Scientist: Which surface does this minibinder cover? Its target is an SGNH/GDSL hydrolase family protein from Paenibacillus.

Target: MLGYAALGDSITYGLNASAADRAYHSRVVSMLAAKGVKAKRTVLARPGWTSADLAEALSVDPGRLRAASTVSVWIGGVDLIHAGVDALQGVGISVEARMHQYSRRLAAILQMIRTIGSFDVICCTQYNPYPNSPLAVQGVSMLNQEIQKQAERVGCRIAPVDQWFAGQEARLIDGYRSGTVEEVYRGITAVHPNEKGHAVIAAGLFPLVYAGMVRLQ

Starting binder: SLENLLKALEYFSEDDDPKPFALILKVFAKSHPEEYKKHKKEILKKVKERFGDKGFKKIMKFFDLDDDDD

Co-folded model of the target and the binder:
């Protein structure tokens, strides 16, 4: 029995999918089944998790990955939001320094996964829900540079989710309005994929997951 | 695997926040308890060399695994 484990935050938890079984990882497993690959699905994610929260959760119960063959990691959006909000309020260290701290926590997560067992590991880059904000463009670029750096350094594959969403944000993000970071200050948080967004993520992830699972047989 | 744990340790220096490595060590000990017990002295010696006395004490505090488990 092969297994697919999805680690993440609210996006992996499946907020704004039409139902729990419509989240991207459920769609990937269904697509695998359609190709004759039976895979057990595991989800380790909660809304609002930072990289520190995911690392802690994994350290408490590494046995959650016991059935997995492929692991995808989608974490860091909340880390960036926290860094950006703090910077705009004039508190804490720079966004760049905060992304360095995130990078080290992401490396630790990937290294924990490598320490648990031999998995095919996929790191997801982040799409930018605020493409009309130069600050958000810069912040998401820093986040994705750190994701790419650590994935390469640890030897993990990359799912370039930011490229899949580029130019399609209004169609793929639930409640998308102006695509400006100022909406966050007003409590308007259109950051989660809608059902089409989950389908696009699944369509992009499936060939990566499938290729890894075919090689394991 | 012990090899992957020691590779992860090389990623750190004494100036780094030791908590991320403490979580890696915790995961290793939980996932490979017999290998940890077998190599414990070597592992802890290398951790102390890498992080120094202060960082080592922090790691052992965060680690929260008991050396004297039954």
């Amino acid at each position: 029995m092969l297994g697919y484990a999805a680690l993440g935050d609210s996006i992996t938890y499946g907020l704004n999918a039409s139902a729990a079984d419509r989240a991207y990882h459920s769609r990937v497993v269904s697509m695998l089944a359609a190709k004759g690959v039976k895979a057990k699905r595991t989800v380790l994610a909660r809304p609002g998790w930072t990289s520190a929260d995911l690392a802690e959760a994994l350290s408490v119960d590494p046995g959650r990955l016991r059935a997995a063959s492929t692991v995808s990691v989608w974490i860091g959006g909340v880390d960036l939001i926290h860094a950006g909000v703090d910077a705009l309020q004039g508190v804490g260290i720079s966004v760049e320094a905060r992304m360095h701290q995130y990078s080290r926590r992401l490396a630790a997560i990937l290294q924990m996964i490598r320490t648990i067992g031999s998995f095919d590991v996929i790191c997801c880059t982040q799409y930018n829900p605020y493409p009309n904000s130069p600050l958000a463009v810069q912040g998401v670029s820093m986040l994705n540079q750190e994701i790419q750096k650590q994935a390469e350094r640890v030897g993990c594959r990359i799912a370039p989710v930011d490229q899949w969403f580029a130019g399609q944000e209004a169609r793929l993000i639930d409640g998308y309005r102006s695509g400006t970071v100022e909406e966050v200050y007003r409590g308007i948080t259109a950051v989660h994929p809608n059902e089409k967004g989950h389908a696009v993520i699944a369509a992009g992830l499936f060939p990566l997951v499938y290729a890894g699972m075919v090689r394991l047989q | 695997s012990l090899e992957n744990l020691l590779k992860a340790l090389e990623y750190f220096s004494e100036d780094d926040d030791p908590k991320p490595f403490a979580l890696i060590l915790k995961v290793f000990a939980k996932s490979h308890p017999e290998e940890y017990k077998k190599h414990k002295k070597e592992i802890l010696k290398k951790v102390k060399e890498r992080f120094g006395d202060k960082g080592f004490k922090k790691i052992m505090k965060f680690f929260d695994l008991d050396d004297d488990d039954d």

Colleague: It covers a helical patch, where the target's Pro62, Met112 and Ile116 offer nonpolar surface, bordered by Ser59, Arg104, Gln111 and Thr115. The binder lays its first two helices across it. Every structure and change in binding here comes from computation, not measurement.

Scientist: What does Val27→Ala do in the binder's second helix?

Colleague: It is expected to enhance affinity. Valine touches the target's Ser59, Pro62, Met112 and Ile116. Alanine keeps all but Ser59, and the binder's Ser31 now reaches Ile116, although contacts with Arg104 and Gln111 drop away elsewhere. The smaller side chain may let the helix settle closer. This becomes the working design.

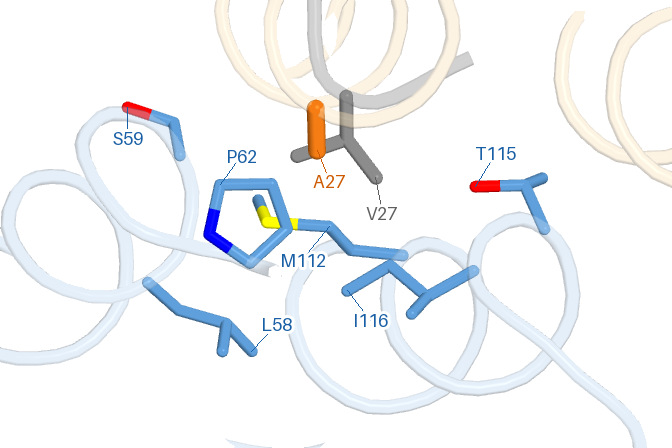
Val27→Ala near the target's Pro62, Met112 and Ile116, with the old side chain gray, the new one orange and target residues blue. Throughout, dashed lines are the polar contacts of just the one model drawn; a bond that most other predictions lack is treated as absent in the text.

Scientist: And Lys26→His, next door?

Colleague: The modelled interaction gets much stronger. Lysine only rests against the target's Ser59, whereas histidine hydrogen-bonds to both its side chain and its backbone. The binder's Leu23 gains a backbone hydrogen bond to that serine too. A compact ring that can donate and accept such bonds probably suits it better than a flexible lysine. The histidine is carried forward.

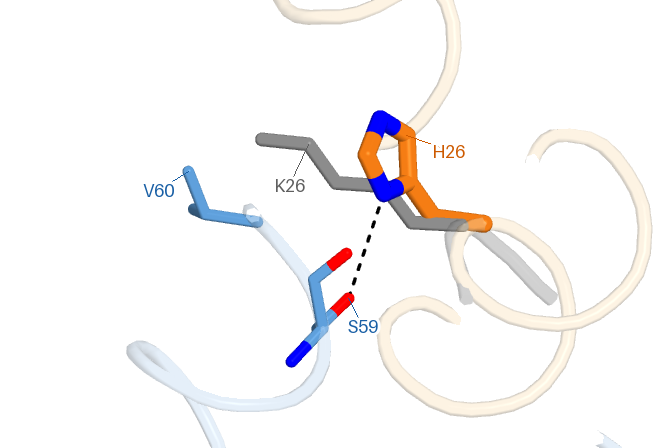
Lys26→His beside the target's Ser59 and Val60.

Scientist: How about Leu5→Glu in the first helix?

Colleague: That is expected to hurt badly. Leucine lies against the target's Thr115, and glutamate keeps that contact while adding hydrogen bonds to Gln111 and Thr115. But the binder's Ser1 and Asn4 lose their hydrogen bonds to the backbone of Thr115 and Arg114. The new bonds seem to come at the price of displacing the start of the helix, so leucine stays.

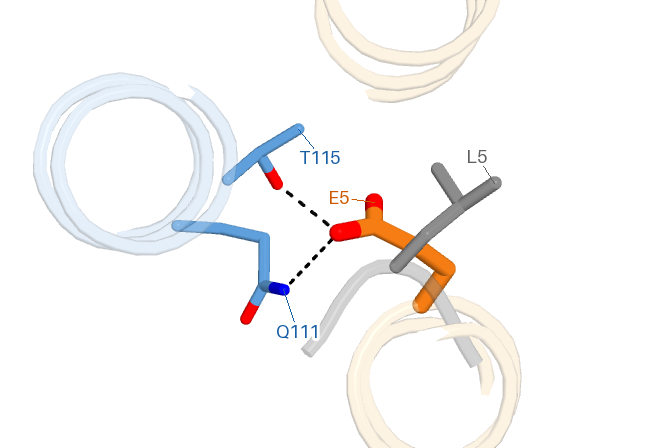
Leu5→Glu with the target's Gln111 and Thr115.

Scientist: What comes of Lys30→Ile?

Colleague: The score is about level. Isoleucine preserves lysine's contact with the target's Pro62 but gives up its hydrogen bond to the Val60 backbone, which suggests that bond is dispensable. The working design keeps lysine.

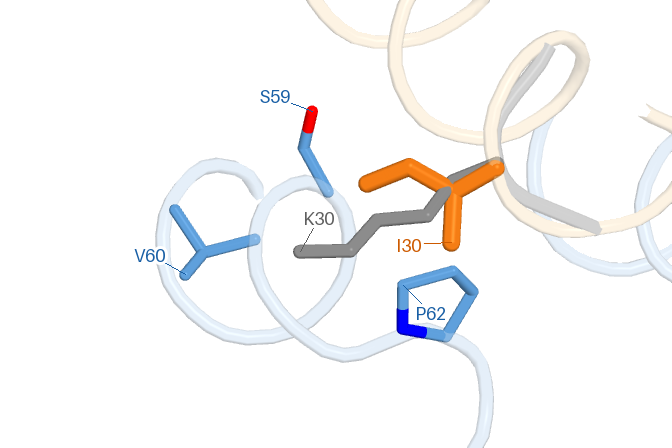
Lys30→Ile near the target's Val60 and Pro62.

Scientist: Suppose position 27 changes again, with Ala27→Ser?

Colleague: This candidate is far inferior by the score. Serine touches the same target residues, Pro62, Met112 and Ile116, so the contacts alone don't explain it. Burying a hydroxyl among nonpolar groups is a likely cost. Together with the valine result, this points to a site for something both small and nonpolar. Alanine remains.

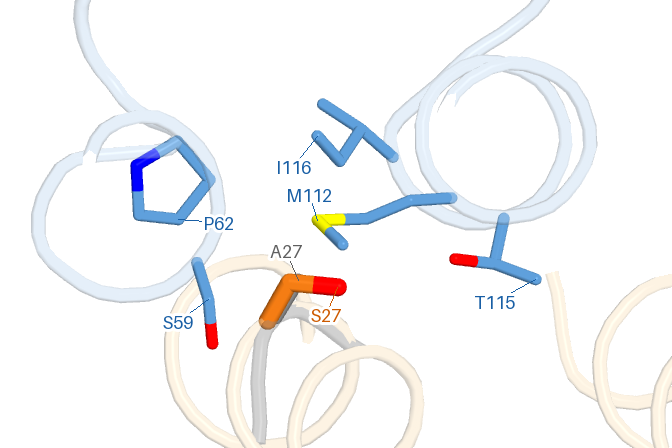
Ala27→Ser facing the target's Pro62, Met112 and Ile116.

Scientist: What about Phe12→Tyr?

Colleague: Predicted affinity hardly moves. The phenylalanine only grazes the target's Arg104 and Gln111, and tyrosine brushes those and Ala108 just as lightly. Its hydroxyl finds no steady partner, and the substitution is not adopted.

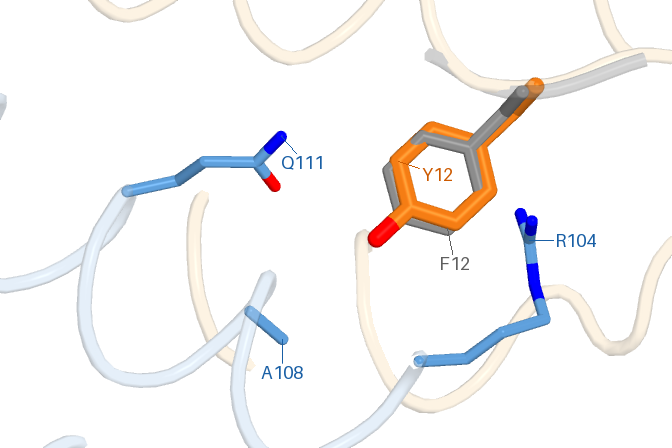
Phe12→Tyr near the target's Arg104, Ala108 and Gln111.

Scientist: And Ile24→Phe, in the second helix?

Colleague: It is expected to reduce affinity sharply. Isoleucine fits against the target's Ala108, Met112 and Thr115. With phenylalanine, the binder cannot be placed reliably, so I can't describe new contacts. The ring may be too bulky for that spot, and isoleucine is retained.

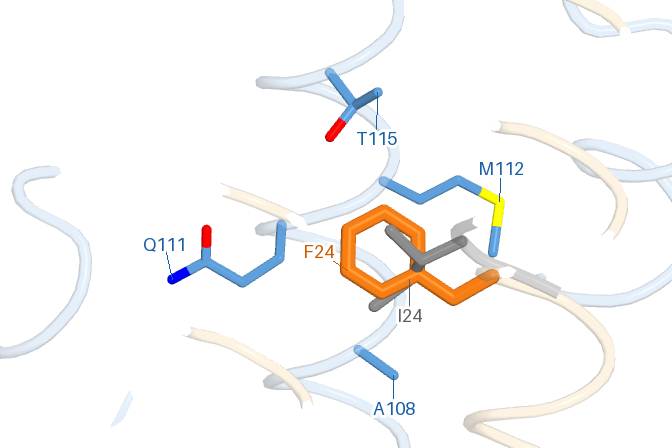
Ile24→Phe with the target's Ala108, Met112 and Thr115.

Scientist: What does the same ring do as Leu23→Phe?

Colleague: The modelled interaction gets weaker. Both residues touch the target's Ala55, Glu56 and Ser59 and keep the backbone hydrogen bond to Ser59. Elsewhere, the binder's Asp16 loses Arg104, but that also happens in candidates with level scores. The cause is unclear, though a rigid ring may fit less well. Leucine stays.

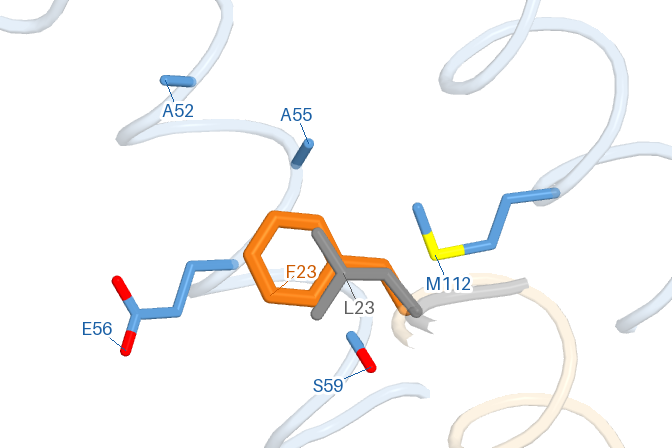
Leu23→Phe beside the target's Ala55, Glu56 and Ser59.

Scientist: How does Tyr11→Phe fare in the first helix?

Colleague: It is expected neither to help nor to hurt. Tyrosine touches the target's Gln111 and makes hydrogen bonds with Arg104 and the Arg153 backbone. Phenylalanine loses those bonds but lies against Gln111, Arg153 and Val154, which may compensate. The working design is unchanged.

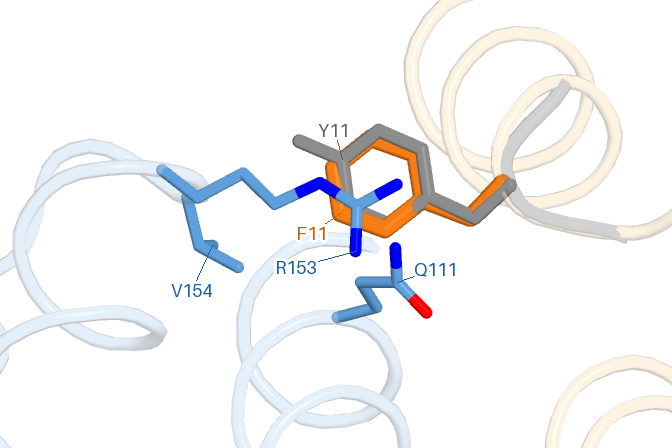
Tyr11→Phe with the target's Gln111, Arg153 and Val154.

Scientist: What happens with Ile24→Lys?

Colleague: By the score, it is greatly inferior. Isoleucine's contacts with the target's Ala108, Met112 and Thr115 give way to an uncertain binding position. A charge is plausibly costly on this largely nonpolar surface. Since phenylalanine also fares poorly, both shape and polarity seem to matter, and isoleucine is kept.

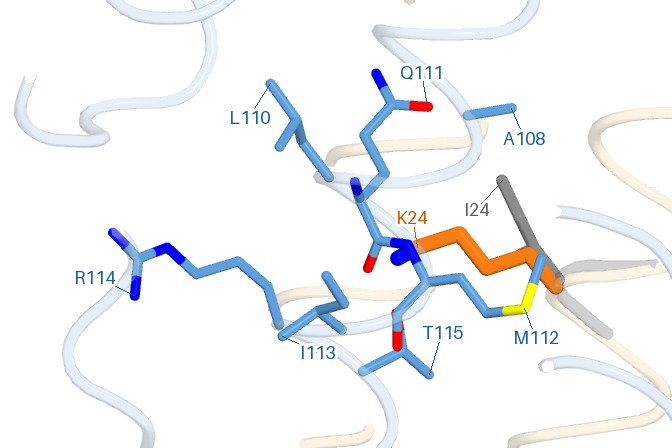
Ile24→Lys, with the variant overlaid on the earlier design's pose, near the target's Ala108, Met112 and Thr115.

Scientist: And Leu5→Gln?

Colleague: The modelled interaction gets much weaker. Glutamine trades leucine's nonpolar contact with the target's Thr115 for a hydrogen bond, and the binder's Ser1 and Asn4 again lose their holds on Thr115 and Arg114. Glutamine is neutral, so charge alone is unlikely to explain the glutamate result. Leucine probably seats this end of the helix, and it remains.

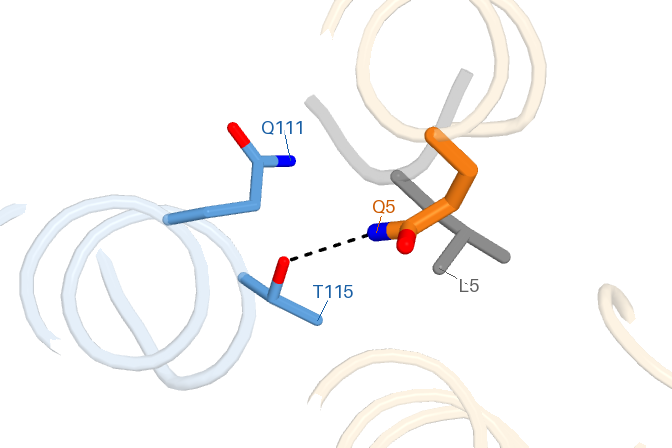
Leu5→Gln near the target's Gln111 and Thr115.

Scientist: What about Asp15→Phe, in the loop between the two helices?

Colleague: It is expected to help. Aspartate has no steady partner on the target, while phenylalanine lies against Arg104, and aromatic rings often pair well with arginine. The binder's Phe12 also gains Ala107 and Ala108. Tyr11 swaps its Gln111 contact and Arg153 hydrogen bond for a bond to Gln150, and Asp16 lets go of Arg104. The benefit may come from this whole rearrangement. Phe15 joins the working design.

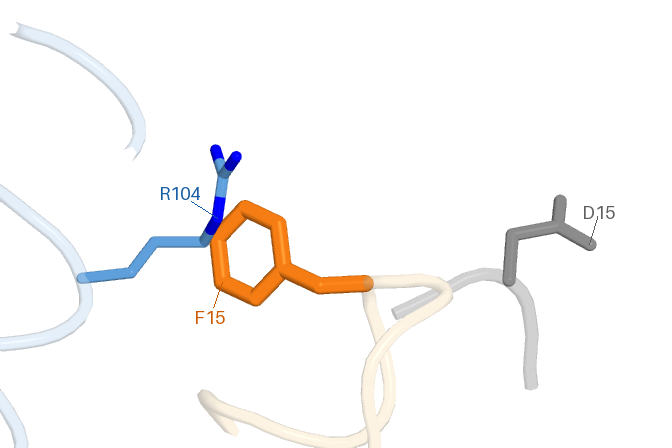
Asp15→Phe beside the target's Arg104, with the old binder overlaid on the new pose.

Scientist: Does Asn4→His change anything?

Colleague: The modelled interaction stays about as strong. Histidine touches the target's Arg114 and Thr115 as asparagine does, but lacks the hydrogen bond to the Arg114 backbone. Losing that bond alone therefore seems insufficient to explain the position 5 results. Asparagine stays.

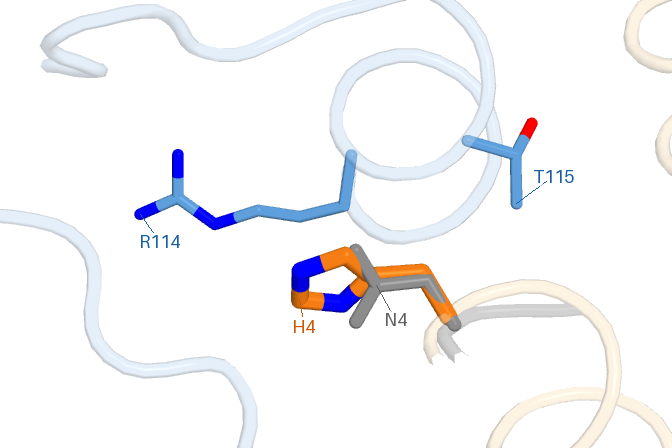
Asn4→His with the target's Arg114 and Thr115.

Scientist: And Ser1→Ala, at the tip of the chain?

Colleague: Little change in affinity is expected. Serine makes a backbone-to-backbone hydrogen bond with the target's Thr115, while alanine only skims that residue. A bond at a mobile chain end may be worth little. The substitution is not carried forward.

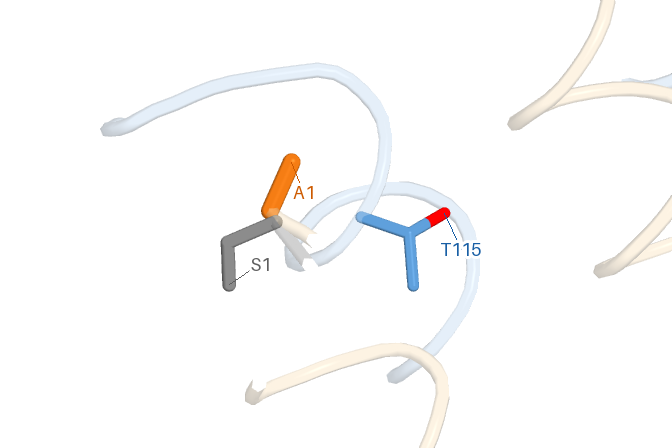
Ser1→Ala near the target's Thr115.

Scientist: What does Leu23→Phe do now that Phe15 is present?

Colleague: Once more it is expected to reduce affinity. The contacts with the target's Ala55, Glu56 and Ser59 persist, but this time the binder's Lys19 loses a salt bridge to Glu56. That could contribute, though the same result in both backgrounds suggests leucine simply fits better. It is retained.

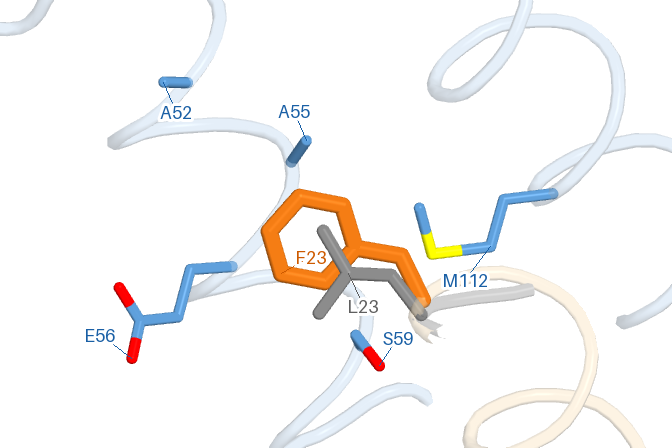
Leu23→Phe with the target's Ala55, Glu56, Ser59 and Met112.

Scientist: How about Ser31→Ala, late in the second helix?

Colleague: The score is essentially the same. Serine touches the target's Ile116, and alanine touches both Ile116 and Pro62. Unlike position 27, this site appears to accept either small residue. The working design keeps serine.

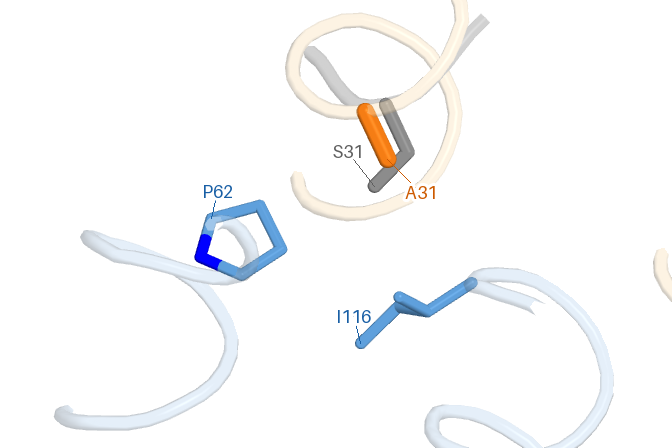
Ser31→Ala beside the target's Pro62 and Ile116.

Scientist: And Ala8→Gln, in the first helix?

Colleague: A large loss of affinity is expected. Both side chains touch the target's Gln111, but with glutamine the binder's Asn4 moves from Arg114 to Gln111, and Ser1 loses its bond to Thr115. As with the position 5 substitutions, the start of the helix seems to shift, here perhaps because the longer side chain needs room. Alanine stays.

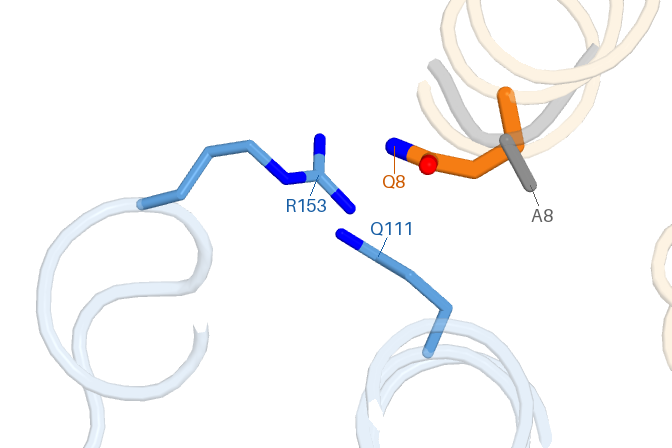
Ala8→Gln near the target's Gln111 and Arg153.

Scientist: What about its neighbour, Lys7→Ser?

Colleague: That candidate is neither superior nor inferior by the score. Lysine and serine each make only glancing contact with the target's Gln111, so this position probably contributes little. Lysine is left in place.

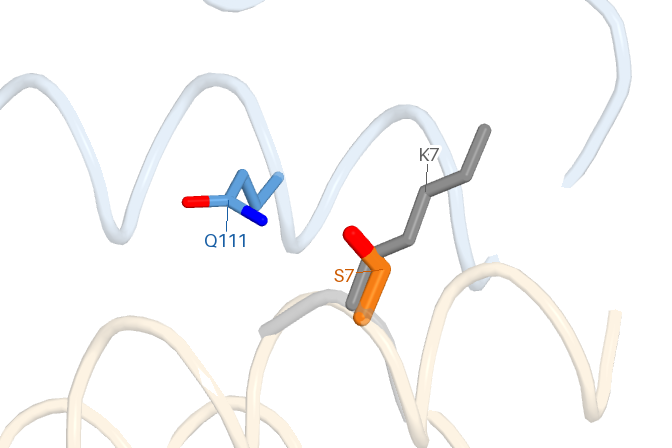
Lys7→Ser near the target's Gln111.

Scientist: Which design comes out best overall?

Colleague: The one with Val27→Ala + Lys26→His + Asp15→Phe. It is far superior to the start by the score, and its interface is predicted with confidence.

Final binder: SLENLLKALEYFSEFDDPKPFALILHAFAKSHPEEYKKHKKEILKKVKERFGDKGFKKIMKFFDLDDDDD

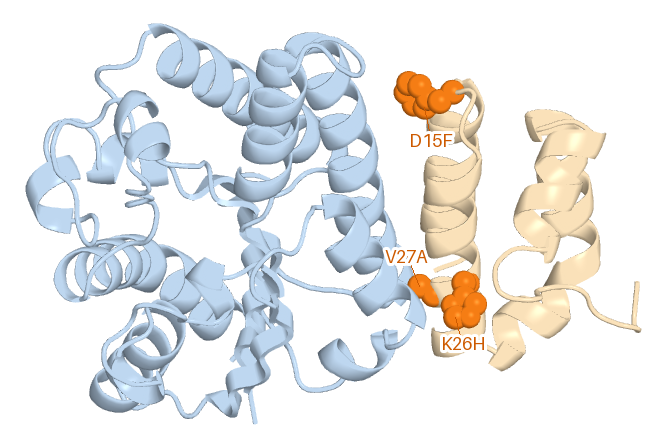
The final complex, with the target pale blue, the binder pale orange and the side chains that differ from the start as orange spheres.

Scientist: So what does this target want from a binder?

Colleague: The predictions favor a close nonpolar fit around the target's Met112 and Ile116, with the binder's Ile24 and a small Ala27 at its centre. Around that, they favor His26 hydrogen-bonding to the target's Ser59, Leu23 against Ala55 and Glu56, and an aromatic Phe15 on Arg104. In the first helix, they favor Leu5 by Thr115 and a small Ala8 against Gln111.

Binder positions 1, 4, 7, 11, 12, 30 and 31 tolerate the substitutions tried, with no predicted gain. The predictions argue against phenylalanine at 23 or 24, a charge at 24, a hydroxyl or extra bulk at 27, a long side chain at 8, and polar replacements at 5, even ones that add hydrogen bonds.